# Side-chain replacements in a minibinder for a nickel uptake protein

The target was a nickel uptake substrate-specific transmembrane region domain protein from Gammaproteobacteria, and the binder was a 94-residue minibinder.

Target sequence: MIAALLGVSVMAQAHEVWVATPAQLASNSILKADLAYGDYPYVEKIPEKRLAIFPPMEIINQDGEMQTLVQKGENYQYQSEKPLKDGSYWVTATYKPTFWSQNNEGWKMENLQGTPNAFYCEQTQMFGKAFSVVGKNH

Starting binder: RPPRVEFAPRPAPSGPGGPADADPATRVAPPPGAAPDPDNRPWEVIIDPRVVDEAIDAVRRLLADRGIVIVRIPSPDHDSAAPREAGRRLWRAL

Here is the predicted structure of the unmutated complex.
């Protein structure tokens, strides 16, 4: 019964990344957003040694112009450098391509070569986004 | 082997803890501006590394429509070169 280990193959990874930010902001506001990582909607702490997997969050305006948010406060807290112009913004969070392998002891952040007796390996990328409007309803 | 790009909503974890039983005490409500939204459930995309280029447009459409997307590229060999290159191409395209 090789591939039928308790149906856990359906749960290759129970983690995702998403964006927590207000849907509506007053004109001339600094946009604040949290890079959320965990088991939606439950958030987990991001260990300092894993921060490099999460690039800084970005916003994209209606014209497709990108702006990188700055980390301020806790390691998951981001904000715009300046108040934003009125308009609509996509706020994005990402998780860099990372290998995960599974053996009988669970998951390790390694490829097959780095996980003894692994029976499964994948590369995972994750994407989260939210929509925010500054100044007026769109 | 048929080329495979699979899209599926991820099953919600059972119970309040799930695998995230680390101390979540400071997080008692959904993120600001969003009540739990059934349409914001995570979606998984499983992509055979040999068909990543063919999958790019479909993944982009999913990303335009969903706020939480997990892309998985199986890596069945000890040499991860093909899945790594496939993943790099996808990452740059998105």
């Amino acid at each position: 019964m090789i591939a039928a280990l308790l149906g856990v193959s359906v749960m290759a990874q129970a983690h995702e990344v998403w964006v927590a930010t207000p849907a509506q902001l007053a004109s001339n506001s600094i946009l604040k957003a949290d890079l959320a990582y965990g088991d939606y909607p439950y958030v987990e702490k991001i260990p300092e040694k894993r921060l490099a997997i999460f690039p800084p969050m970005e916003i994209i305006n209606q014209d497709g112009e990108m702006q990188t948010l700055v980390q301020k406060g806790e390691n998951y807290q981001y904000q715009s450098e300046k108040p934003l112009k009125d308009g609509s913004y996509w706020v994005t969070a990402t998780y860099k391509p990372t290998f995960w392998s599974q053996n009988n002891e669970g998951w390790k952040m390694e490829n097959l070569q780095g996980t003894p007796n692994a029976f499964y390996c994948e590369q995972t990328q994750m994407f989260g986004k939210a929509f925010s409007v500054v100044g007026k309803n769109h | 082997r048929p080329p495979r790009v699979e899209f599926a909503p991820r099953p919600a974890p059972s119970g309040p803890g799930g695998p995230a039983d680390a101390d979540p005490a400071t997080r008692v409500a959904p993120p600001p501006g969003a009540a739990p939204d059934p349409d914001n459930r995570p979606w998984e995309v499983i992509i055979d590394p040999r068909v990543v280029d063919e999958a790019i447009d479909a993944v982009r459409r999913l990303l335009a429509d969903r706020g939480i997307v997990i892309v998985r590229i199986p890596s069945p060999d000890h040499d991860s070169a093909a899945p790594r290159e496939a993943g790099r191409r996808l990452w740059r395209a998105l």

The site ran along the target's Cys121–Lys129 stretch, which paired backbone to backbone with the binder's third strand and adjoining loops. The binder also rested against target Glu16, Trp18 and Tyr40, while its second helix reached target Thr94–Pro97 and Phe99.

All structures here were modeled, so every effect on binding is a prediction rather than a measurement. Each variant carried binder replacements and was compared with the baseline, the best design up to that point.

## 1. Gly67Asp + Val69Phe + Val71Ile + Arg72Val

Binder Gly67, Val69 and Val71 made backbone hydrogen bonds to target Lys129, Phe127 and Gln125, respectively. Arg72 formed a salt bridge with target Glu122 and bonded to the target's Gln13 backbone.

The variant was expected to reduce affinity sharply. The binder shifted, and although Asp67 gained a salt bridge to target Lys129, Val72 lost both polar interactions and Ile71 lost packing against target Phe127. Those losses may have outweighed the gain.

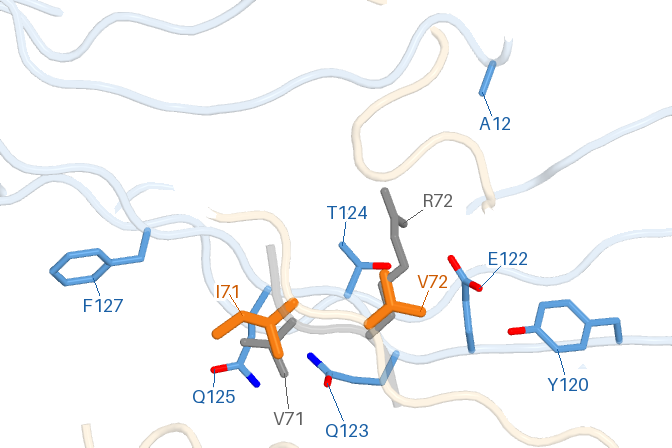
Val71Ile and Arg72Val near target Glu122, Gln125 and Phe127, with old side chains gray, new ones orange and target residues blue. Throughout, dashed lines are the polar contacts of just the one model drawn; the text goes by what most predictions agree on, which may be fewer bonds.

## 2. Arg27Lys + Glu44Leu + Leu63Asp + Gly87Arg

Binder Leu63 lay against target Phe127, and Gly87 bonded through its backbone to target Gln125. Arg27 grazed target Val43, while Glu44 had no lasting contact.

These replacements were expected to reduce affinity greatly, and no reliable complex emerged. A charge beside an aromatic ring, or a long side chain in glycine's place, could each have disrupted the fit.

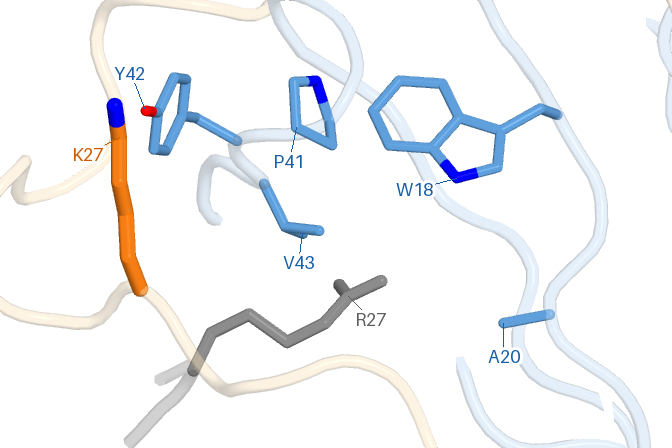
Arg27Lys, overlaid on the baseline pose, near target Tyr42 and Val43.

## 3. Val69Ile + Ser75Asn

Binder Val69 and Ser75 made backbone bonds to target Phe127 and Cys121, respectively, and Ser75 also nestled against Cys121.

Affinity was expected to stay about the same, so the baseline stood. Both bonds survived, and Asn75 leaned on target Phe99 instead. Modest side-chain changes probably mattered little where the backbone did the bonding.

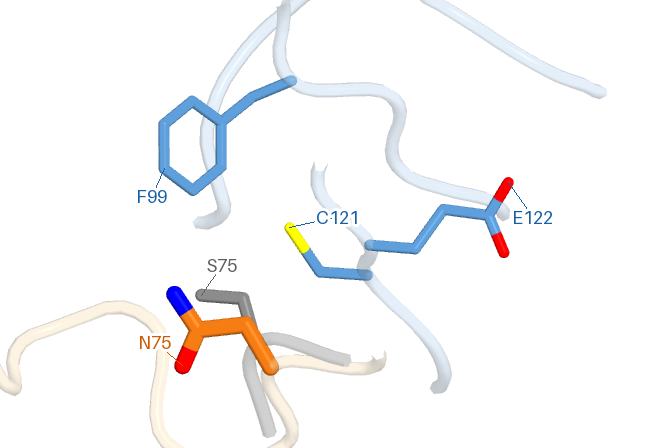
Ser75Asn beside target Phe99, Cys121 and Glu122.

## 4. Pro13Leu

Binder Pro13 sat in a loop, resting on target Asp39.

The replacement was expected to enhance affinity and entered the baseline. Leu13 itself made no consistent contact, but binder Pro19 now met target Trp100, and Ser80 hydrogen-bonded to target Asn111, while some packing by Arg10 and Val71 disappeared. Any benefit seemed indirect, perhaps from a rearranged loop.

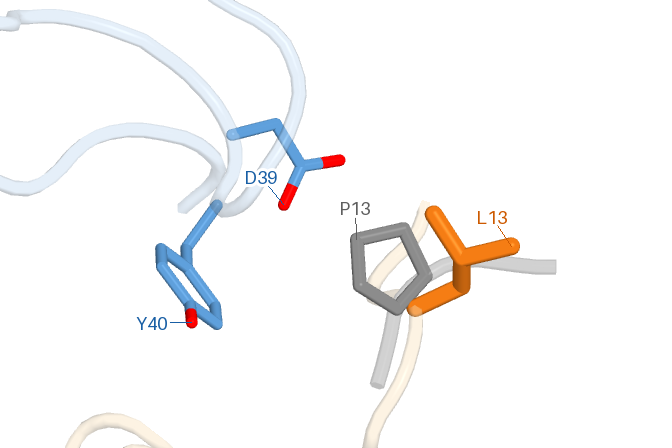
Pro13Leu with target Asp39 and Tyr40.

## 5. Asp21Lys + Pro42Leu + Ile68Phe + Leu90Ser

Binder Pro42 and Ile68 both pressed against target Glu16 and Tyr40, with Ile68 also reaching Trp18. Asp21 skimmed target His15 and Glu44, and Leu90 skimmed target Gln125.

The set was expected to reduce affinity substantially. The binder could not be placed with confidence, possibly because two larger side chains crowded the same patch.

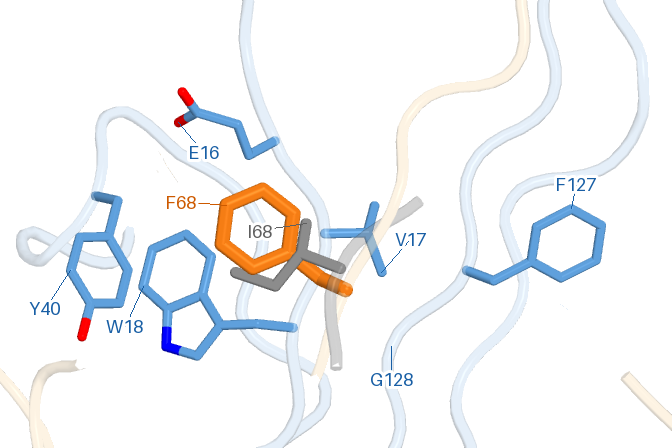
Ile68Phe among target Glu16, Trp18 and Tyr40.

## 6. Gly17Pro + Gly18Pro + Ala64Glu + Val71Pro

Both binder glycines brushed target Gln13. Ala64 and Val71 made backbone bonds to target Lys129 and Gln125, respectively.

This combination was expected to reduce affinity heavily, and it yielded no dependable binding geometry. Proline lacks a backbone amide hydrogen, so Pro71 may have broken the strand pairing, though it was not tested alone.

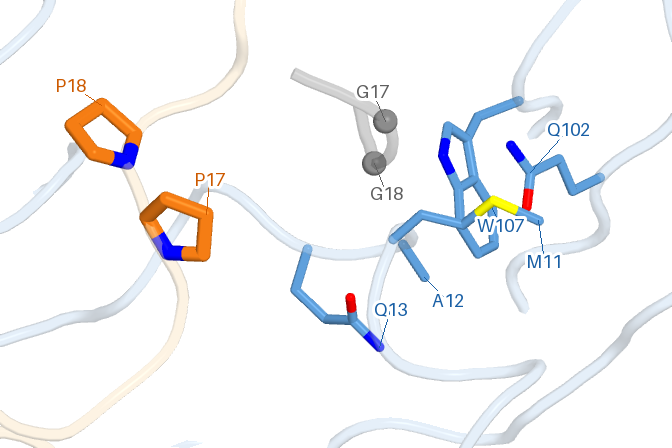
Gly17Pro and Gly18Pro, overlaid on the baseline pose, near target Ala12, Gln13 and Trp107.

## 7. Glu6Arg + Asp77Asn

Binder Glu6 and Asp77 made only glancing contact with target Leu6 and Leu112, respectively.

Little change in affinity was expected, and neither replacement was kept. Arg6 found no regular partner, Asn77 remained marginal, and binder Ser75 and Ser80 lost contacts with target Phe99 and Asn111. Charge at these peripheral positions apparently counted for little.

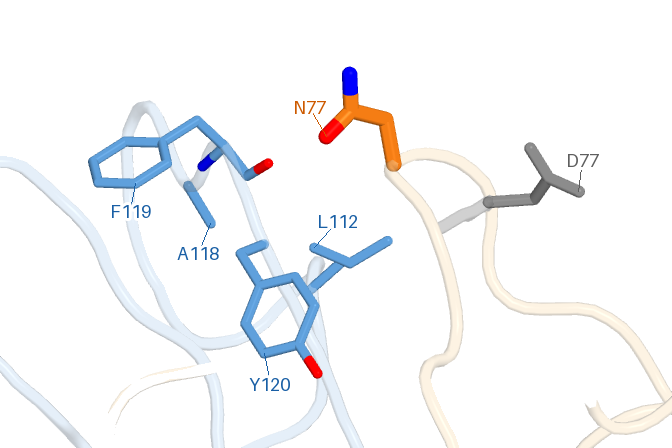
Asp77Asn near target Leu112 and Tyr120.

## 8. Arg4Gln + Arg10Asp + Val69Phe + Arg72Leu

Binder Arg10 and Arg72 formed salt bridges with target Glu16 and Glu122, respectively. Val69 paired with the target's Phe127 backbone, and Arg4 had no stable partner.

The variant was expected to reduce affinity severely, with no trustworthy pose. Neither new residue at 10 or 72 could pair with a glutamate, and Asp10 might have been repelled. As in variant 1, Phe69 could not be separated from the loss of Arg72.

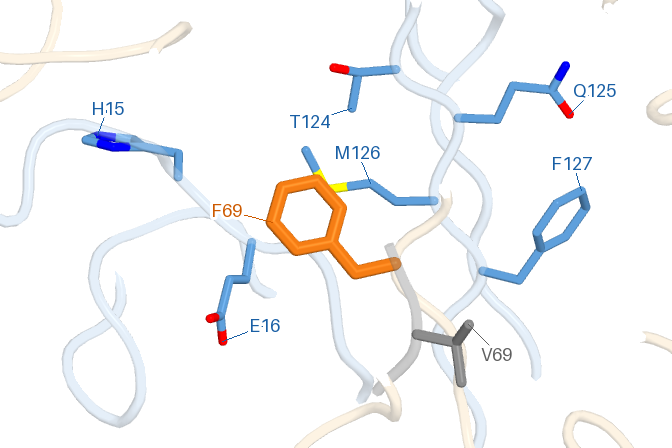
Val69Phe beside target Gln125, Met126 and Phe127.

## 9. Thr26Asp + Asp65Gly

Binder Thr26, in a loop, lightly touched target Val43, Glu44 and Lys45. Asp65, in the first helix, made no sustained contact.

Together the replacements were expected to enhance affinity, and both were carried forward. Asp26 stayed just within reach of target Lys45, and Gly65 grazed target Trp90 and Lys129. Such faint contacts did not explain the gain.

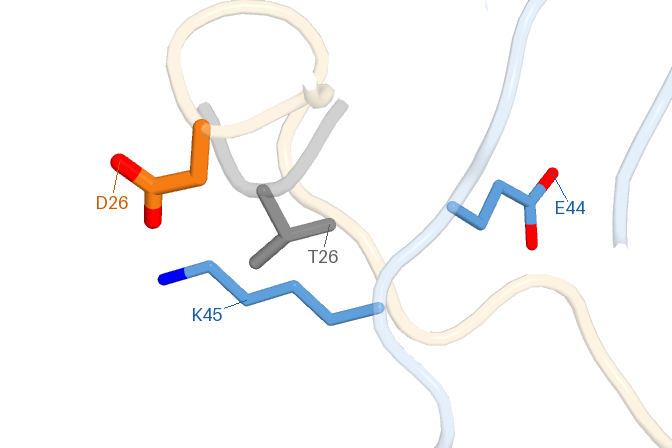
Thr26Asp near target Glu44 and Lys45.

## 10. Asp23Ser + Ile68Phe + Ile70Val + Leu94Asp

Binder Ile68 fitted against target Glu16, Trp18 and Tyr40, Ile70 against target Glu16 and Met126, and Leu94 against target Phe127. Asp23 had no fixed partner.

These changes were expected to reduce affinity drastically. The model settled on no convincing complex, plausibly because three hydrophobic contacts were altered in size or charge at once.

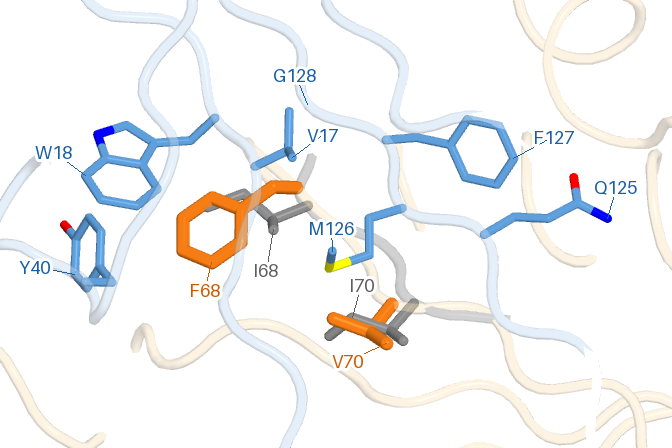
Ile68Phe and Ile70Val near target Trp18, Tyr40 and Met126.

## 11. Leu94Phe

Leu94, the binder's last residue, lay on target Phe127.

This single replacement was expected to reduce affinity sharply and left the binder's placement uncertain. Hydrophobicity alone was evidently insufficient, and the position may have needed leucine's size and shape.

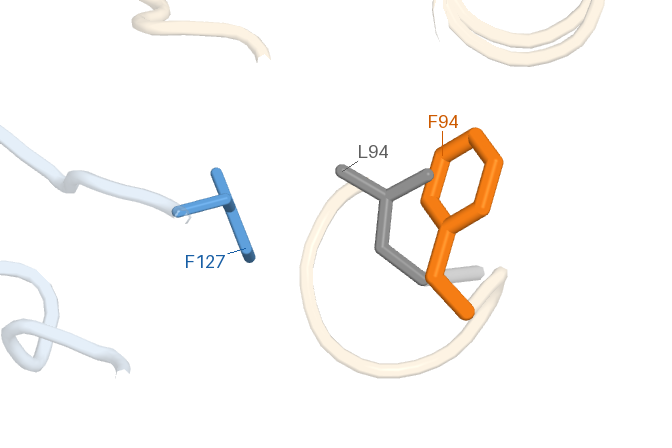
Leu94Phe, overlaid on the baseline pose, beside target Phe127.

## 12. Arg10Val + Arg84Leu

Binder Arg84 rested on target Phe99. Arg10 had no persistent contact in this baseline.

The pair was expected to reduce affinity considerably. Leu84 still reached target Phe99 and Val10 grazed target Glu16, but the binder moved, losing its Asp21 salt bridge to target Arg50 and its Ser75 contact with Phe99. Arginine may have suited the aromatic ring better, though either replacement could have been responsible.

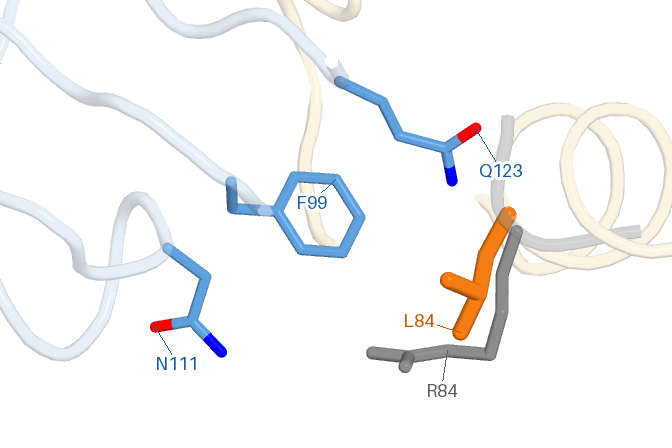
Arg84Leu with target Phe99, Asn111 and Gln123.

## 13. Arg66Lys + Leu94Lys

Binder Arg66 skirted target Trp90 and Lys129–Phe131, while Leu94 lay against target Phe127.

This variant was expected to reduce affinity greatly. In a shifted pose, both lysines only brushed the target, and neither binder Lys94 nor Leu63 packed against target Phe127. Losing that hydrophobic cover was a plausible cause, consistent with the other replacements of Leu94.

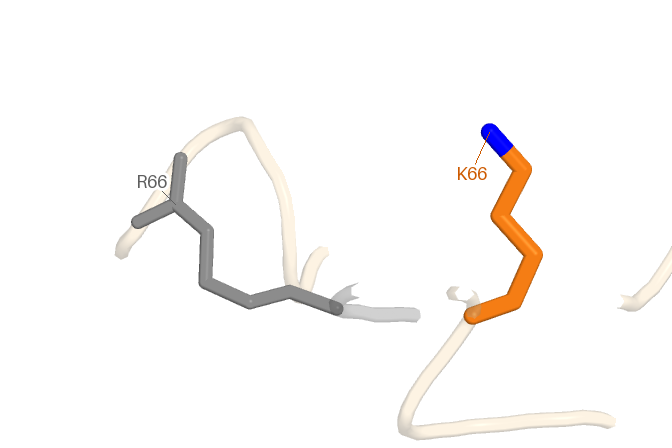
Arg66Lys, with the baseline binder overlaid on the new pose and no target residue near enough to draw.

## 14. Ala20Ser + Asp26Trp + Ser80Asp + Trp91Thr

Binder Trp91 spanned target Pro55, Thr94–Pro97, Gln125 and Phe127. Ser80 engaged target Phe99 and Asn111, Ala20 met target Gln13, and Asp26 grazed target Lys45.

The replacements were expected to reduce affinity steeply. The pose changed, Ser20 and Trp26 had no lasting contacts, and Asp80 retained most of serine's. Thr91 offered only a hydrogen bond to target Gln125, making the missing indole ring the likeliest cause.

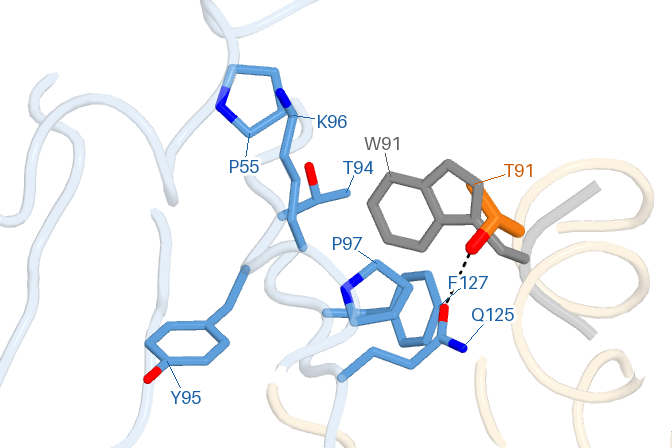
Trp91Thr among target Tyr95, Pro97, Gln125 and Phe127.

## 15. Leu90Phe

Binder Leu90, in the second helix, now sat against target Gln125.

Phenylalanine here was expected to reduce affinity by a wide margin. It made no stable contact, and binder Ser75 and Ser80 lost their packing on target Phe99, despite new contacts around binder Arg10–Leu13. The larger ring may have disturbed the helix's seating.

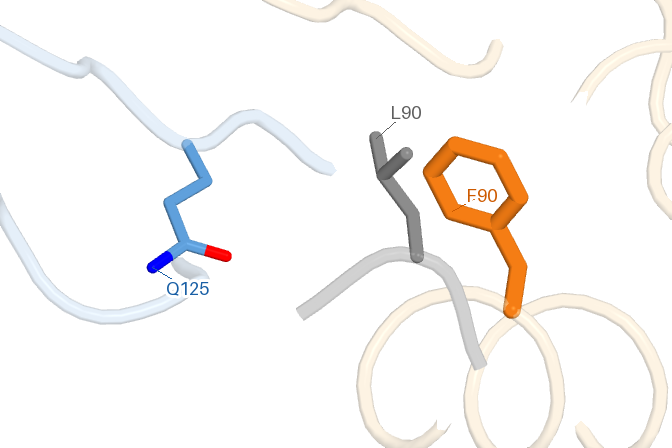
Leu90Phe beside target Gln125.

## 16. Ala8Arg + Leu13Pro + Ala29Phe + Gly67Ala

Binder Gly67 made a backbone bond to target Lys129, and Ala29 grazed target Val43. Ala8 and Leu13 had no regular partners.

The variant was expected to enhance affinity and became the baseline. Ala67 kept the bond, the restored Pro13 brushed target Asp39 and Tyr40, and Arg8 and Phe29 made no steady contact. The binder shifted, and Arg72 regained its bond to the target's Gln13 backbone. That may have helped, but no single replacement could be credited, and leucine at 13 was evidently dispensable here.

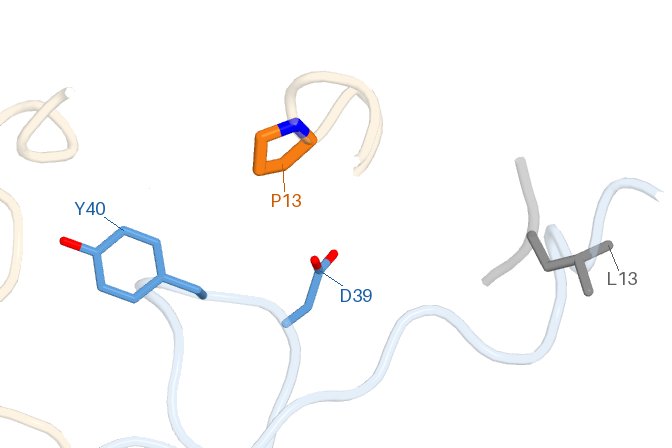
Leu13Pro near target Asp39 and Tyr40, with the previous baseline overlaid on the new pose.

## The resulting design

Variant 16 was the best overall, with a confidently modeled interface, and was expected to enhance affinity greatly over the start. Its net replacements were Ala8Arg + Thr26Asp + Ala29Phe + Asp65Gly + Gly67Ala.

Final binder: RPPRVEFRPRPAPSGPGGPADADPADRVFPPPGAAPDPDNRPWEVIIDPRVVDEAIDAVRRLLAGRAIVIVRIPSPDHDSAAPREAGRRLWRAL

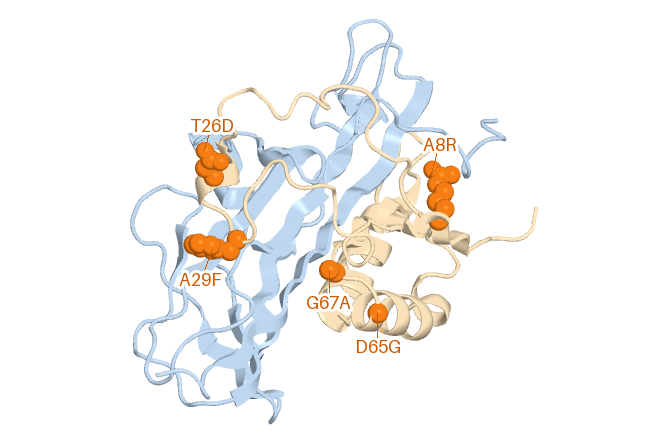
The final complex, with the target pale blue, the binder pale orange and side chains differing from the start as orange spheres.

## What the predictions favored

The predictions favored unbroken backbone pairing from binder positions 67, 69, 71, 73 and 75 to the target's Cys121–Lys129 stretch. Valine or isoleucine suited 69, and serine or asparagine suited 75.

Around that pairing, they favored aliphatic Leu63 and Leu94 on target Phe127, Pro42 and Ile68 on target Glu16 and Tyr40, and Ile70 on target Met126. The large Trp91 ring covered target Thr94–Pro97. Arginines at 10 and 72 complemented target Glu16 and Glu122, and Arg84 lay on target Phe99.

The clearest things to avoid were phenylalanines at 90 and 94, each tested alone. Evidence from combined replacements also argued against charges at 63 or 94, bulk at 68 or 87, proline in the pairing strand, and removing Trp91 or the interface arginines. Predicted gains came from changes at the margins that left these central side chains in place.